Argininosuccinate synthase, here from bacteria, joins citrulline and aspartate on the way to arginine. The site addressed on it comprised a strand, the loop following it and neighbouring helices, a surface mixing nonpolar and charged side chains.

Target sequence: MSSPTSLTAKIARARRILRDMQSVIVAFSGGIDSSLVLKLAHDELGSQAVGITAVSPTFPASELDVARQTATEIGASHRIVTTDQLDIPEFIRNDAARCYHCKTDLYSLLRALREQHATHYIVDGTNTDDLGDDRPGLKAAREWGVRSPLLEAEFSKADIREAARELGLSNWNKPAAACLSSRVPRGITITRSILSRIERAEAALAREGFRHYRVRDHEDMARIELGADELARCLEGGRRERVAAALKQLGYQFITLDLEGYRQGGVSLPPGRSD

Starting minibinder, 94 residues: GRPLSPRELEEIRRDFERLMELARRYFTPFSLELLRREYERFMRRDDDESATRFLFLLIYFYRRYKKRAREKGPDPELDRLFRRIMARLERRLR

Here is the predicted structure of the unmutated complex.
Amino acid sequence: MSSPTSLTAKIARARRILRDMQSVIVAFSGGIDSSLVLKLAHDELGSQAVGITAVSPTFPASELDVARQTATEIGASHRIVTTDQLDIPEFIRNDAARCYHCKTDLYSLLRALREQHATHYIVDGTNTDDLGDDRPGLKAAREWGVRSPLLEAEFSKADIREAARELGLSNWNKPAAACLSSRVPRGITITRSILSRIERAEAALAREGFRHYRVRDHEDMARIELGADELARCLEGGRRERVAAALKQLGYQFITLDLEGYRQGGVSLPPGRSD
Amino acid sequence: GRPLSPRELEEIRRDFERLMELARRYFTPFSLELLRREYERFMRRDDDESATRFLFLLIYFYRRYKKRAREKGPDPELDRLFRRIMARLERRLR
């Protein structure tokens, strides 16, 4: 019976939510979700909105450049902090609660920084599509009192992309970037050397012009996931040979291409499992 | 904020080196290397950005120390060193 809420109305609601908060720390990664939150928060609150980017071994160095660029384009206050999830035993076990431990580490730090800044709220970029079956990161956010303006204003992922485009955010069409830990199969211990190898392997794919990719680290084997529209290009123009050579130089013995390609959310299976 | 005097920087240096010695009880060498890198950047530059990054990383480490102290026992000297360095950086940044 009722029509869906228009994007214009959702944007207006998100702006009112942020304005009522008076001051915020935005958990800002440089992805489109958190960038939209930072843009709206800056528009409504000016200097009372600060984006904080936590860099760590799990955060690709190229993503920091994106975050700095985006904050500059918005004109928002931006701070960078260093974290280290590799010093968290529960995180490096890399089980189903990995994201919970990562987010708990982040939000506990942001809460401490909120007290330093005399800031009323911490906000993230959670949207309605994030309310799936497995939500350990959302559990952590709730436990630390993190608010989610886009979720509260009923933004879907599609709404975020369209709003980001309309508001002129240059990263509106950038592929989602997840932390490097997602490339380590569940049950394999996360280490600095594995994360560094993954980052360098993914840089090799970026140099060949691929846009949607993940390198899943299975110890001696690299499993390459590419966007469906990019699979054939991997086999053309000598790219196969260059990619294989680059990844072997990083210590992988077997270089493989996942025939099912990249899927949002990246399915990683532990070694020795059939699922 | 304003750059610290050479005397103030030397006080931070002495406190930091003692902090690093005591912190070995609570943190791995790799974790402490991250802290040392931000400290060294701050000591060379003494600008708002390096001071902010060093302060925020100290807050991060201090919170982990407090959690681990509940299990491993507190170190009042380490606690005081954390708080003293952080307070100096906060004043520098005002």

None of these binders was made or assayed, so all structures and binding effects are computed predictions.

In the starting model, the binder's third helix lay across target Val81, Leu109 and Leu113 and reached the acidic Asp84, Asp87 and Asp105, with further contacts from its second and fourth helices. Each step mutated the best design so far, called the reference, and was compared with it.

## Step 1: positions 53 and 56

For arginine 53 to tryptophan together with phenylalanine 56 to leucine, predicted binding was far lower. On the binder's third helix, Arg53 had sat near the like-charged target Arg68, while Phe56 had rested against target Arg79, Val81 and Leu113. The variant could not be placed reliably on the target, and neither mutation could be blamed alone. The starting design remained the reference.

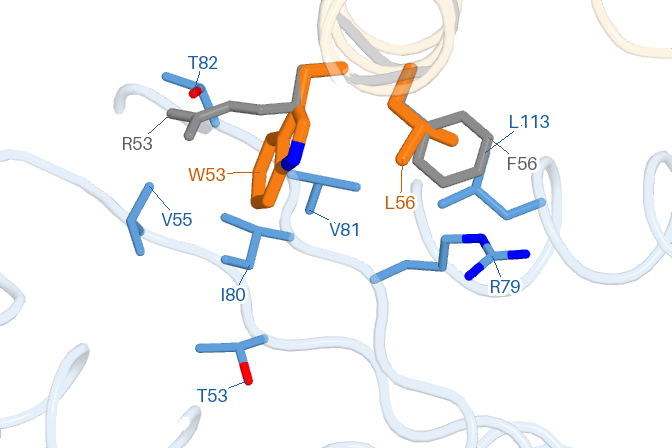
Arginine 53 to tryptophan and phenylalanine 56 to leucine overlaid on the earlier pose, with old side chains gray, new ones orange and target residues, including Arg79, Val81 and Leu113, blue. Dashes in these pictures mark polar contacts in a single prediction; the text counts only contacts that most of the models share.

## Step 2: position 56

With phenylalanine 56 to tyrosine in place, modelled binding was stronger than for the reference. The ring kept its contacts with target Arg79, Val81 and Leu113 and now touched and hydrogen-bonded to target His117. Binder Leu34 also reached target Thr82. The hydroxyl probably added a polar anchor without sacrificing aromatic packing, and Tyr56 was carried forward.

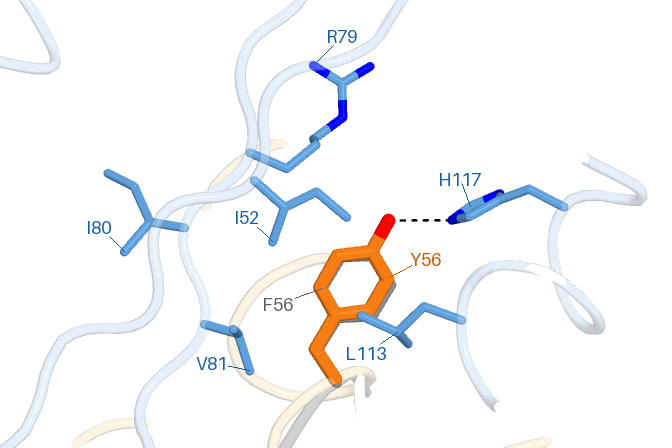
Phenylalanine 56 to tyrosine among target Arg79, Val81, Leu113 and His117.

## Step 3: position 30

In the phenylalanine 30 to aspartate variant, predicted recognition of the target was far poorer. Phe30, on the binder's second helix, had lain against target Arg192. Although aspartate could in principle pair with arginine, no dependable binding arrangement emerged, and the mutation was dropped.

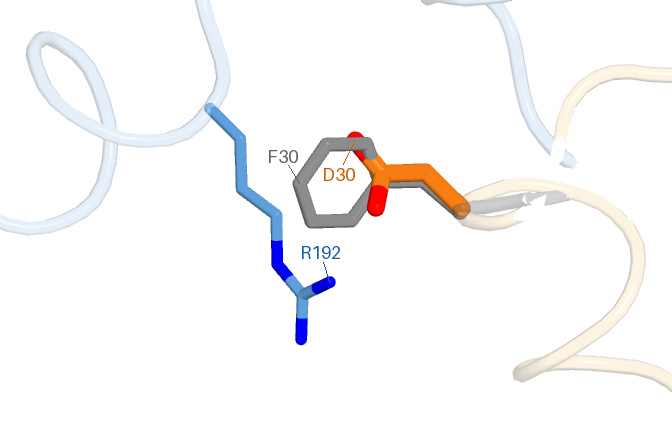
Phenylalanine 30 to aspartate near target Arg192, overlaid on the earlier pose.

## Step 4: position 30

Phenylalanine 30 to histidine appeared to impair predicted binding. The contact with target Arg192 disappeared, and histidine found no lasting partner. Its smaller, more polar ring may have been less suited to lying along an arginine. The reference kept Phe30.

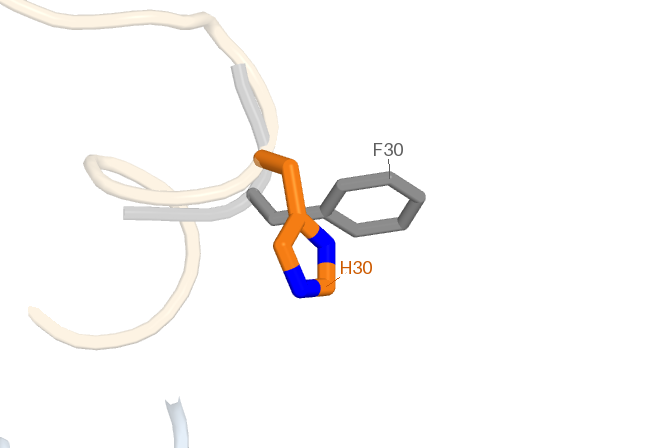
Phenylalanine 30 to histidine, with the old binder overlaid on the new pose and no target residue close enough to draw.

## Step 5: position 34

The binder with leucine 34 to phenylalanine was predicted to fall far short of the reference. Leu34, on the second helix, had fitted against target Thr82 and Asp84, whereas the variant's placement was uncertain. A rigid ring may have been too bulky there, and leucine stayed.

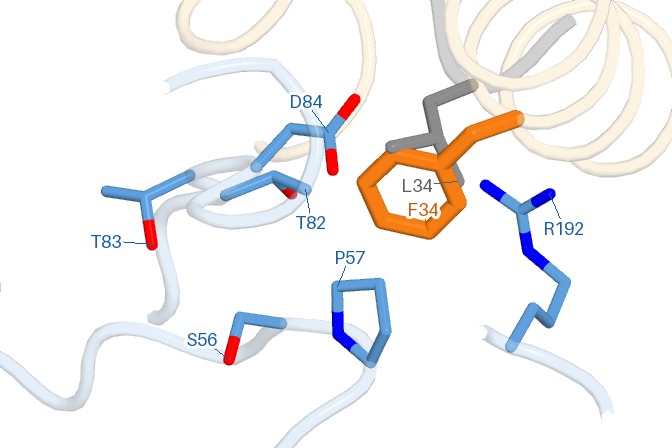
Leucine 34 to phenylalanine near target Pro57, Thr82 and Asp84.

## Step 6: position 63

For arginine 63 to tyrosine, computed binding was much lower. Both side chains touched target Ser108 from the third helix. Elsewhere, binder Glu38, Glu49 and Arg53 lost their respective contacts with target Thr82, Arg68 and Ile80, while binder Ser31 gained a hydrogen bond to target Asp87 and binder Ile59 met target Gln116. This suggested an unfavorable shift across the interface. The mutation was not kept.

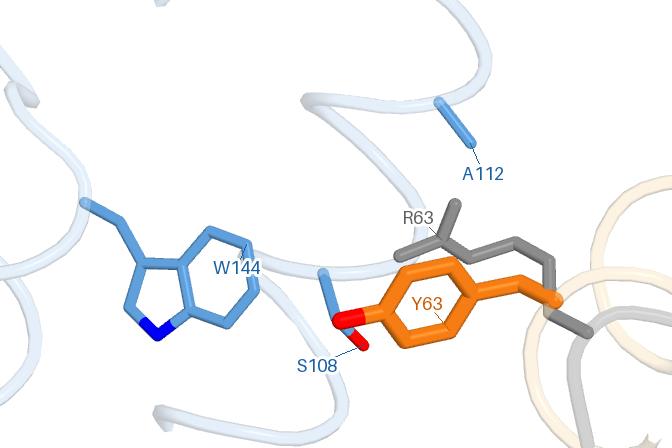
Arginine 63 to tyrosine beside target Ser108, Ala112 and Trp144.

## Step 7: position 57

With leucine 57 to lysine in place, predicted binding was far weaker. Leu57, on the third helix, had pressed against target Thr82, and the variant had no well-defined pose. Confining a long, charged side chain against the strand was plausibly costly. The reference was unchanged.

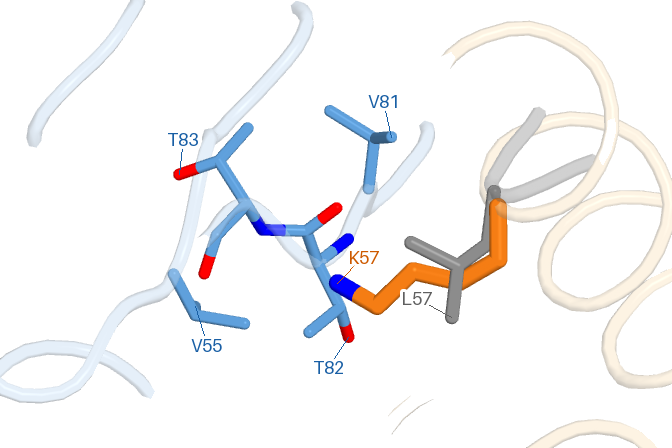
Leucine 57 to lysine near target Val81, Thr82 and Thr83, overlaid on the earlier pose.

## Step 8: position 90

In the glutamate 90 to arginine variant, modelled recognition was improved over the reference. Either residue, on the fourth helix, touched and hydrogen-bonded to target Gln116, but binder Ile59 now met that glutamine too. Closer packing may have helped, though the contacts did not clearly explain the gain. Arg90 joined Tyr56 in the reference.

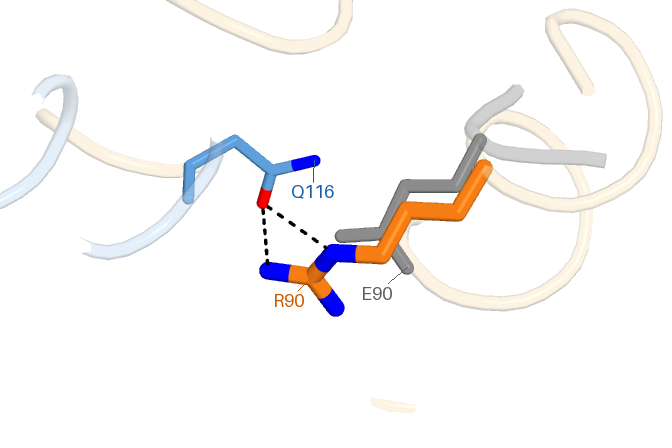
Glutamate 90 to arginine beside target Gln116.

## Step 9: positions 38 and 56

Glutamate 38 to phenylalanine plus tyrosine 56 to tryptophan appeared to impair computed binding severely. Glu38, on the binder's second helix, had hydrogen-bonded to target Thr82, and binder Tyr56 to target Arg79 and His117. No trustworthy pose remained. Lost hydrogen bonds or added bulk at either position could have been responsible, and both mutations were discarded.

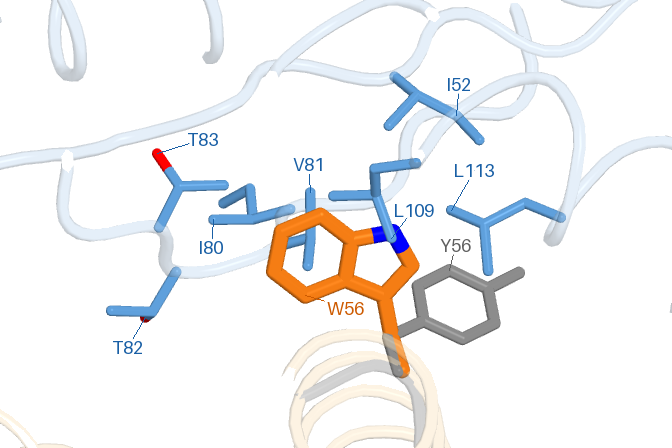
Tyrosine 56 to tryptophan near target Val81, Leu109 and Leu113, overlaid on the earlier pose.

## Step 10: positions 57 and 68

The binder with leucine 57 to tryptophan and arginine 68 to asparagine greatly underperformed the reference in predicted binding. Binder Leu57 had touched target Thr82, and binder Arg68 had held target Asp87 by a salt bridge and a backbone hydrogen bond. With no reliable placement for the variant, crowding at the strand and loss of the charge pair were both possible causes. Neither mutation was retained.

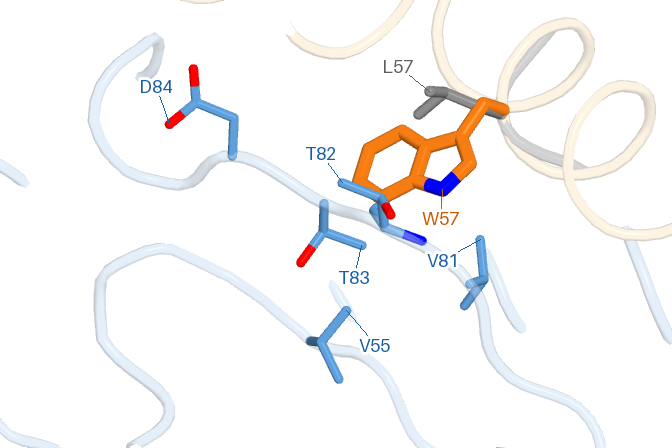
Leucine 57 to tryptophan near target Val81, Thr82 and Asp84, overlaid on the earlier pose.

## Step 11: positions 10 and 30

For glutamate 10 to arginine with phenylalanine 30 to aspartate, predicted binding was roughly steady. Position 10, on the first helix, made no persistent target contact before or after, and binder Asp30 only grazed target Arg192. The same aspartate had fared very badly in step 3, in a binder lacking both Arg10 and Arg90; the contacts did not explain the difference. The reference stood.

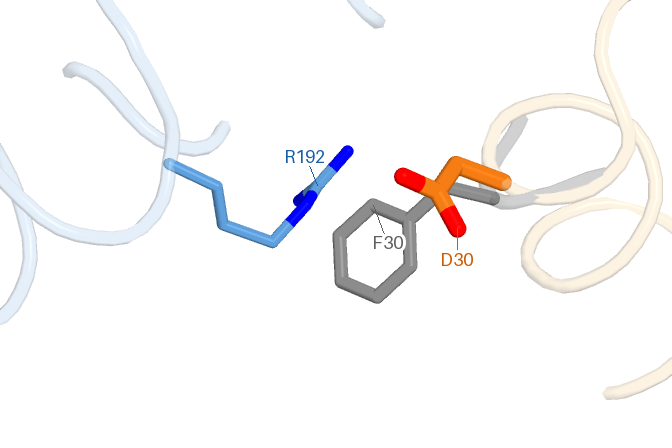
Phenylalanine 30 to aspartate beside target Arg192.

## Step 12: position 56

With tyrosine 56 to leucine in place, expected binding was far weaker. Tyrosine had covered target Val81 and Leu113 and hydrogen-bonded to target Arg79 and His117, while the leucine variant found no convincing pose. The ring probably mattered as well as the hydroxyl, since phenylalanine had supported a defined interface. Tyr56 stayed.

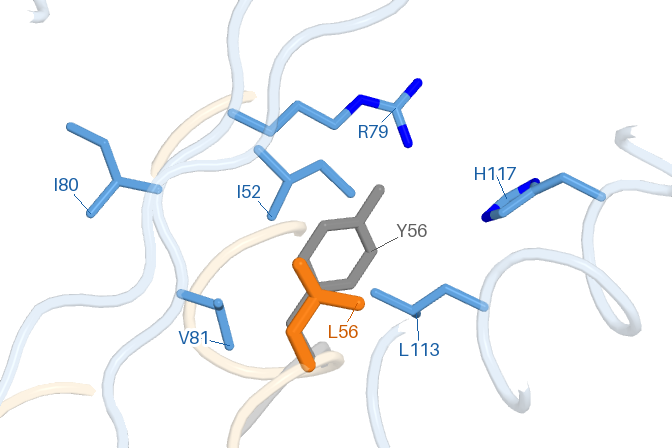
Tyrosine 56 to leucine among target Arg79, Val81, Leu113 and His117.

## Step 13: position 60

In the tyrosine 60 to glutamine variant, computed recognition was much poorer. Tyr60, on the third helix, had nestled against target Thr83, Asp105 and Leu109, hydrogen-bonding to Asp105 and the target Asp84 backbone. The binder now sat differently, with glutamine bonding to target Gln116. A flexible amide apparently could not replace the ring and its hydroxyl, and it was not adopted.

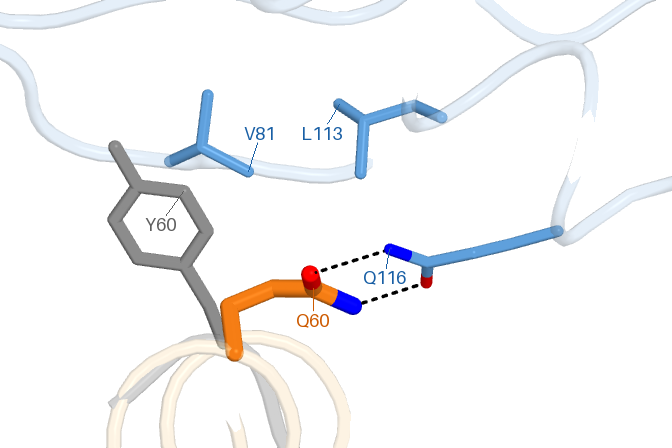
Tyrosine 60 to glutamine near target Val81, Leu113 and Gln116, with the old binder overlaid on the new pose.

## Step 14: positions 57 and 63

Leucine 57 to alanine with arginine 63 to glutamate appeared to improve predicted binding greatly. Where leucine had pressed on target Thr82, alanine only brushed it and target Val81. Binder Glu63 lay against target Ala112, as arginine had in the reference. Thr28, in a binder loop, newly met target Asp87 with side-chain and backbone hydrogen bonds. Less bulk at 57 may have let the binder settle, or the charge reversal may have helped; their effects were not separated. Both entered the reference.

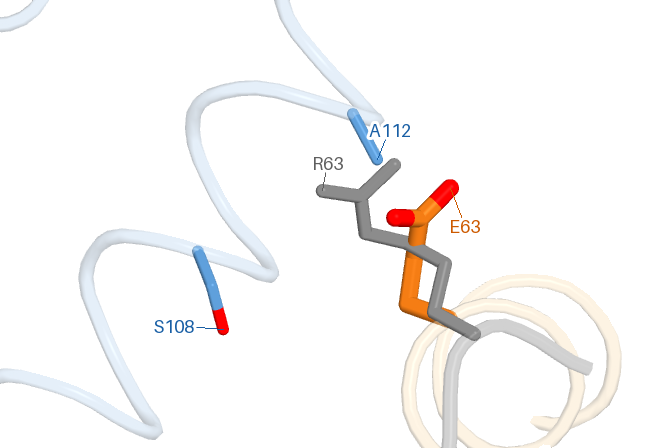
Arginine 63 to glutamate beside target Ser108 and Ala112.

## Step 15: position 64

The binder with arginine 64 to asparagine roughly matched the reference in modelled binding. Arg64, on the third helix, had formed salt bridges with target Asp87 and Asp105, bonded to the target loop's backbone and touched its Ile88. Asparagine scarcely reached Asp105. A new hydrogen bond from binder Lys67 to target Ser108 may have partly compensated. Arg64 was kept.

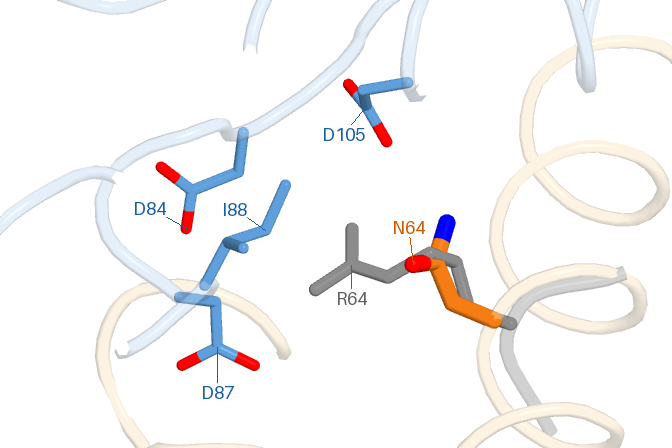
Arginine 64 to asparagine near target Asp84, Asp87, Ile88 and Asp105.

## Step 16: position 90

For arginine 90 to leucine, predicted binding was about level. Leucine still touched target Gln116, but the hydrogen bond and binder Ile59's contact with that residue were lost. The gain in step 8 may therefore have owed more to removing glutamate than to either interaction. The reference retained Arg90.

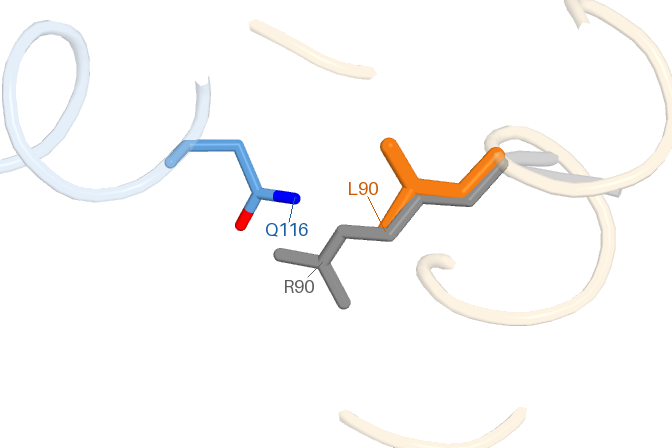
Arginine 90 to leucine beside target Gln116.

## Step 17: position 60

With tyrosine 60 to lysine in place, computed binding was far weaker. Lysine still touched target Thr83 and Leu109 and formed a salt bridge and backbone hydrogen bond with target Asp105, but lost the bond to target Asp84. Binder Thr28 let go of target Asp87, while binder Thr52 and Arg64 gained contacts with target Arg79 and Thr83, respectively. Charge pairing seemed a poor substitute for tyrosine's shape, and Tyr60 stayed.

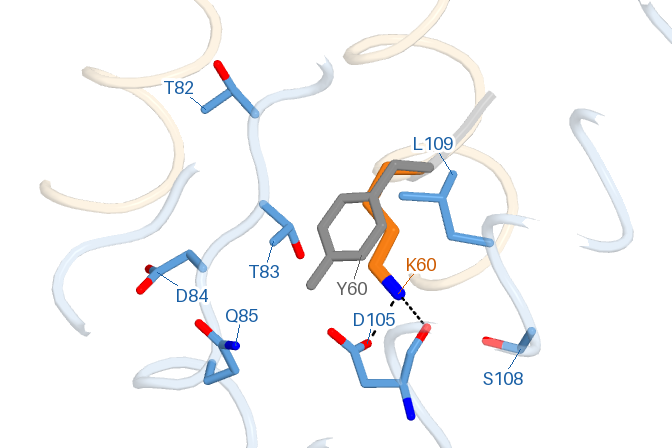
Tyrosine 60 to lysine among target Thr83, Asp84, Asp105 and Leu109.

## The resulting design

The best design came from step 14 and ranked far above the start, with a confidently predicted interface. It carried phenylalanine 56 to tyrosine, leucine 57 to alanine, arginine 63 to glutamate and glutamate 90 to arginine.

Final sequence: GRPLSPRELEEIRRDFERLMELARRYFTPFSLELLRREYERFMRRDDDESATRFLYALIYFYERYKKRAREKGPDPELDRLFRRIMARLRRRLR

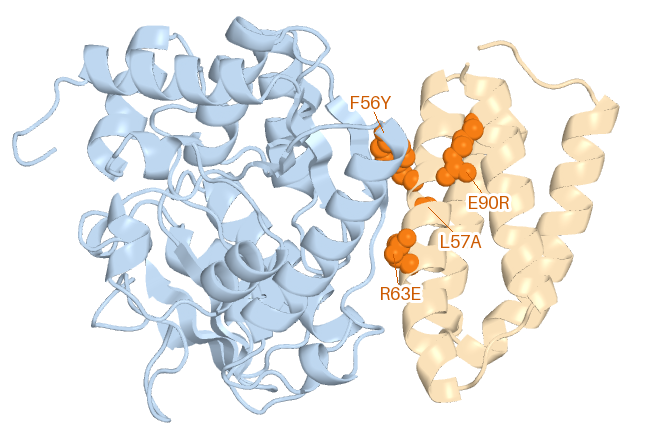
The final complex, with the target pale blue, the binder pale orange and side chains differing from the start as orange spheres.

## What the target wanted

The predictions favored two tyrosines on the binder's third helix, each combining ring packing with hydrogen bonding: Tyr56 against target Val81, Leu113 and His117, and Tyr60 among target Thr83, Asp84, Asp105 and Leu109. They also favored small Ala57 paired with acidic Glu63, and arginine or leucine over glutamate at 90. Binder Thr28, Arg64 and Arg68 engaged the target's acidic loop, although asparagine served about as well at 64. Phenylalanine was the safest choice at 30, where tolerance of aspartate depended on the rest of the sequence.

The models argued against leucine at binder position 56, glutamine or lysine at 60, phenylalanine at 34, lysine at 57 and tyrosine at 63. Tryptophan at 53, 56 or 57, phenylalanine at 38 and asparagine at 68 were suspect too, but each appeared only alongside another mutation.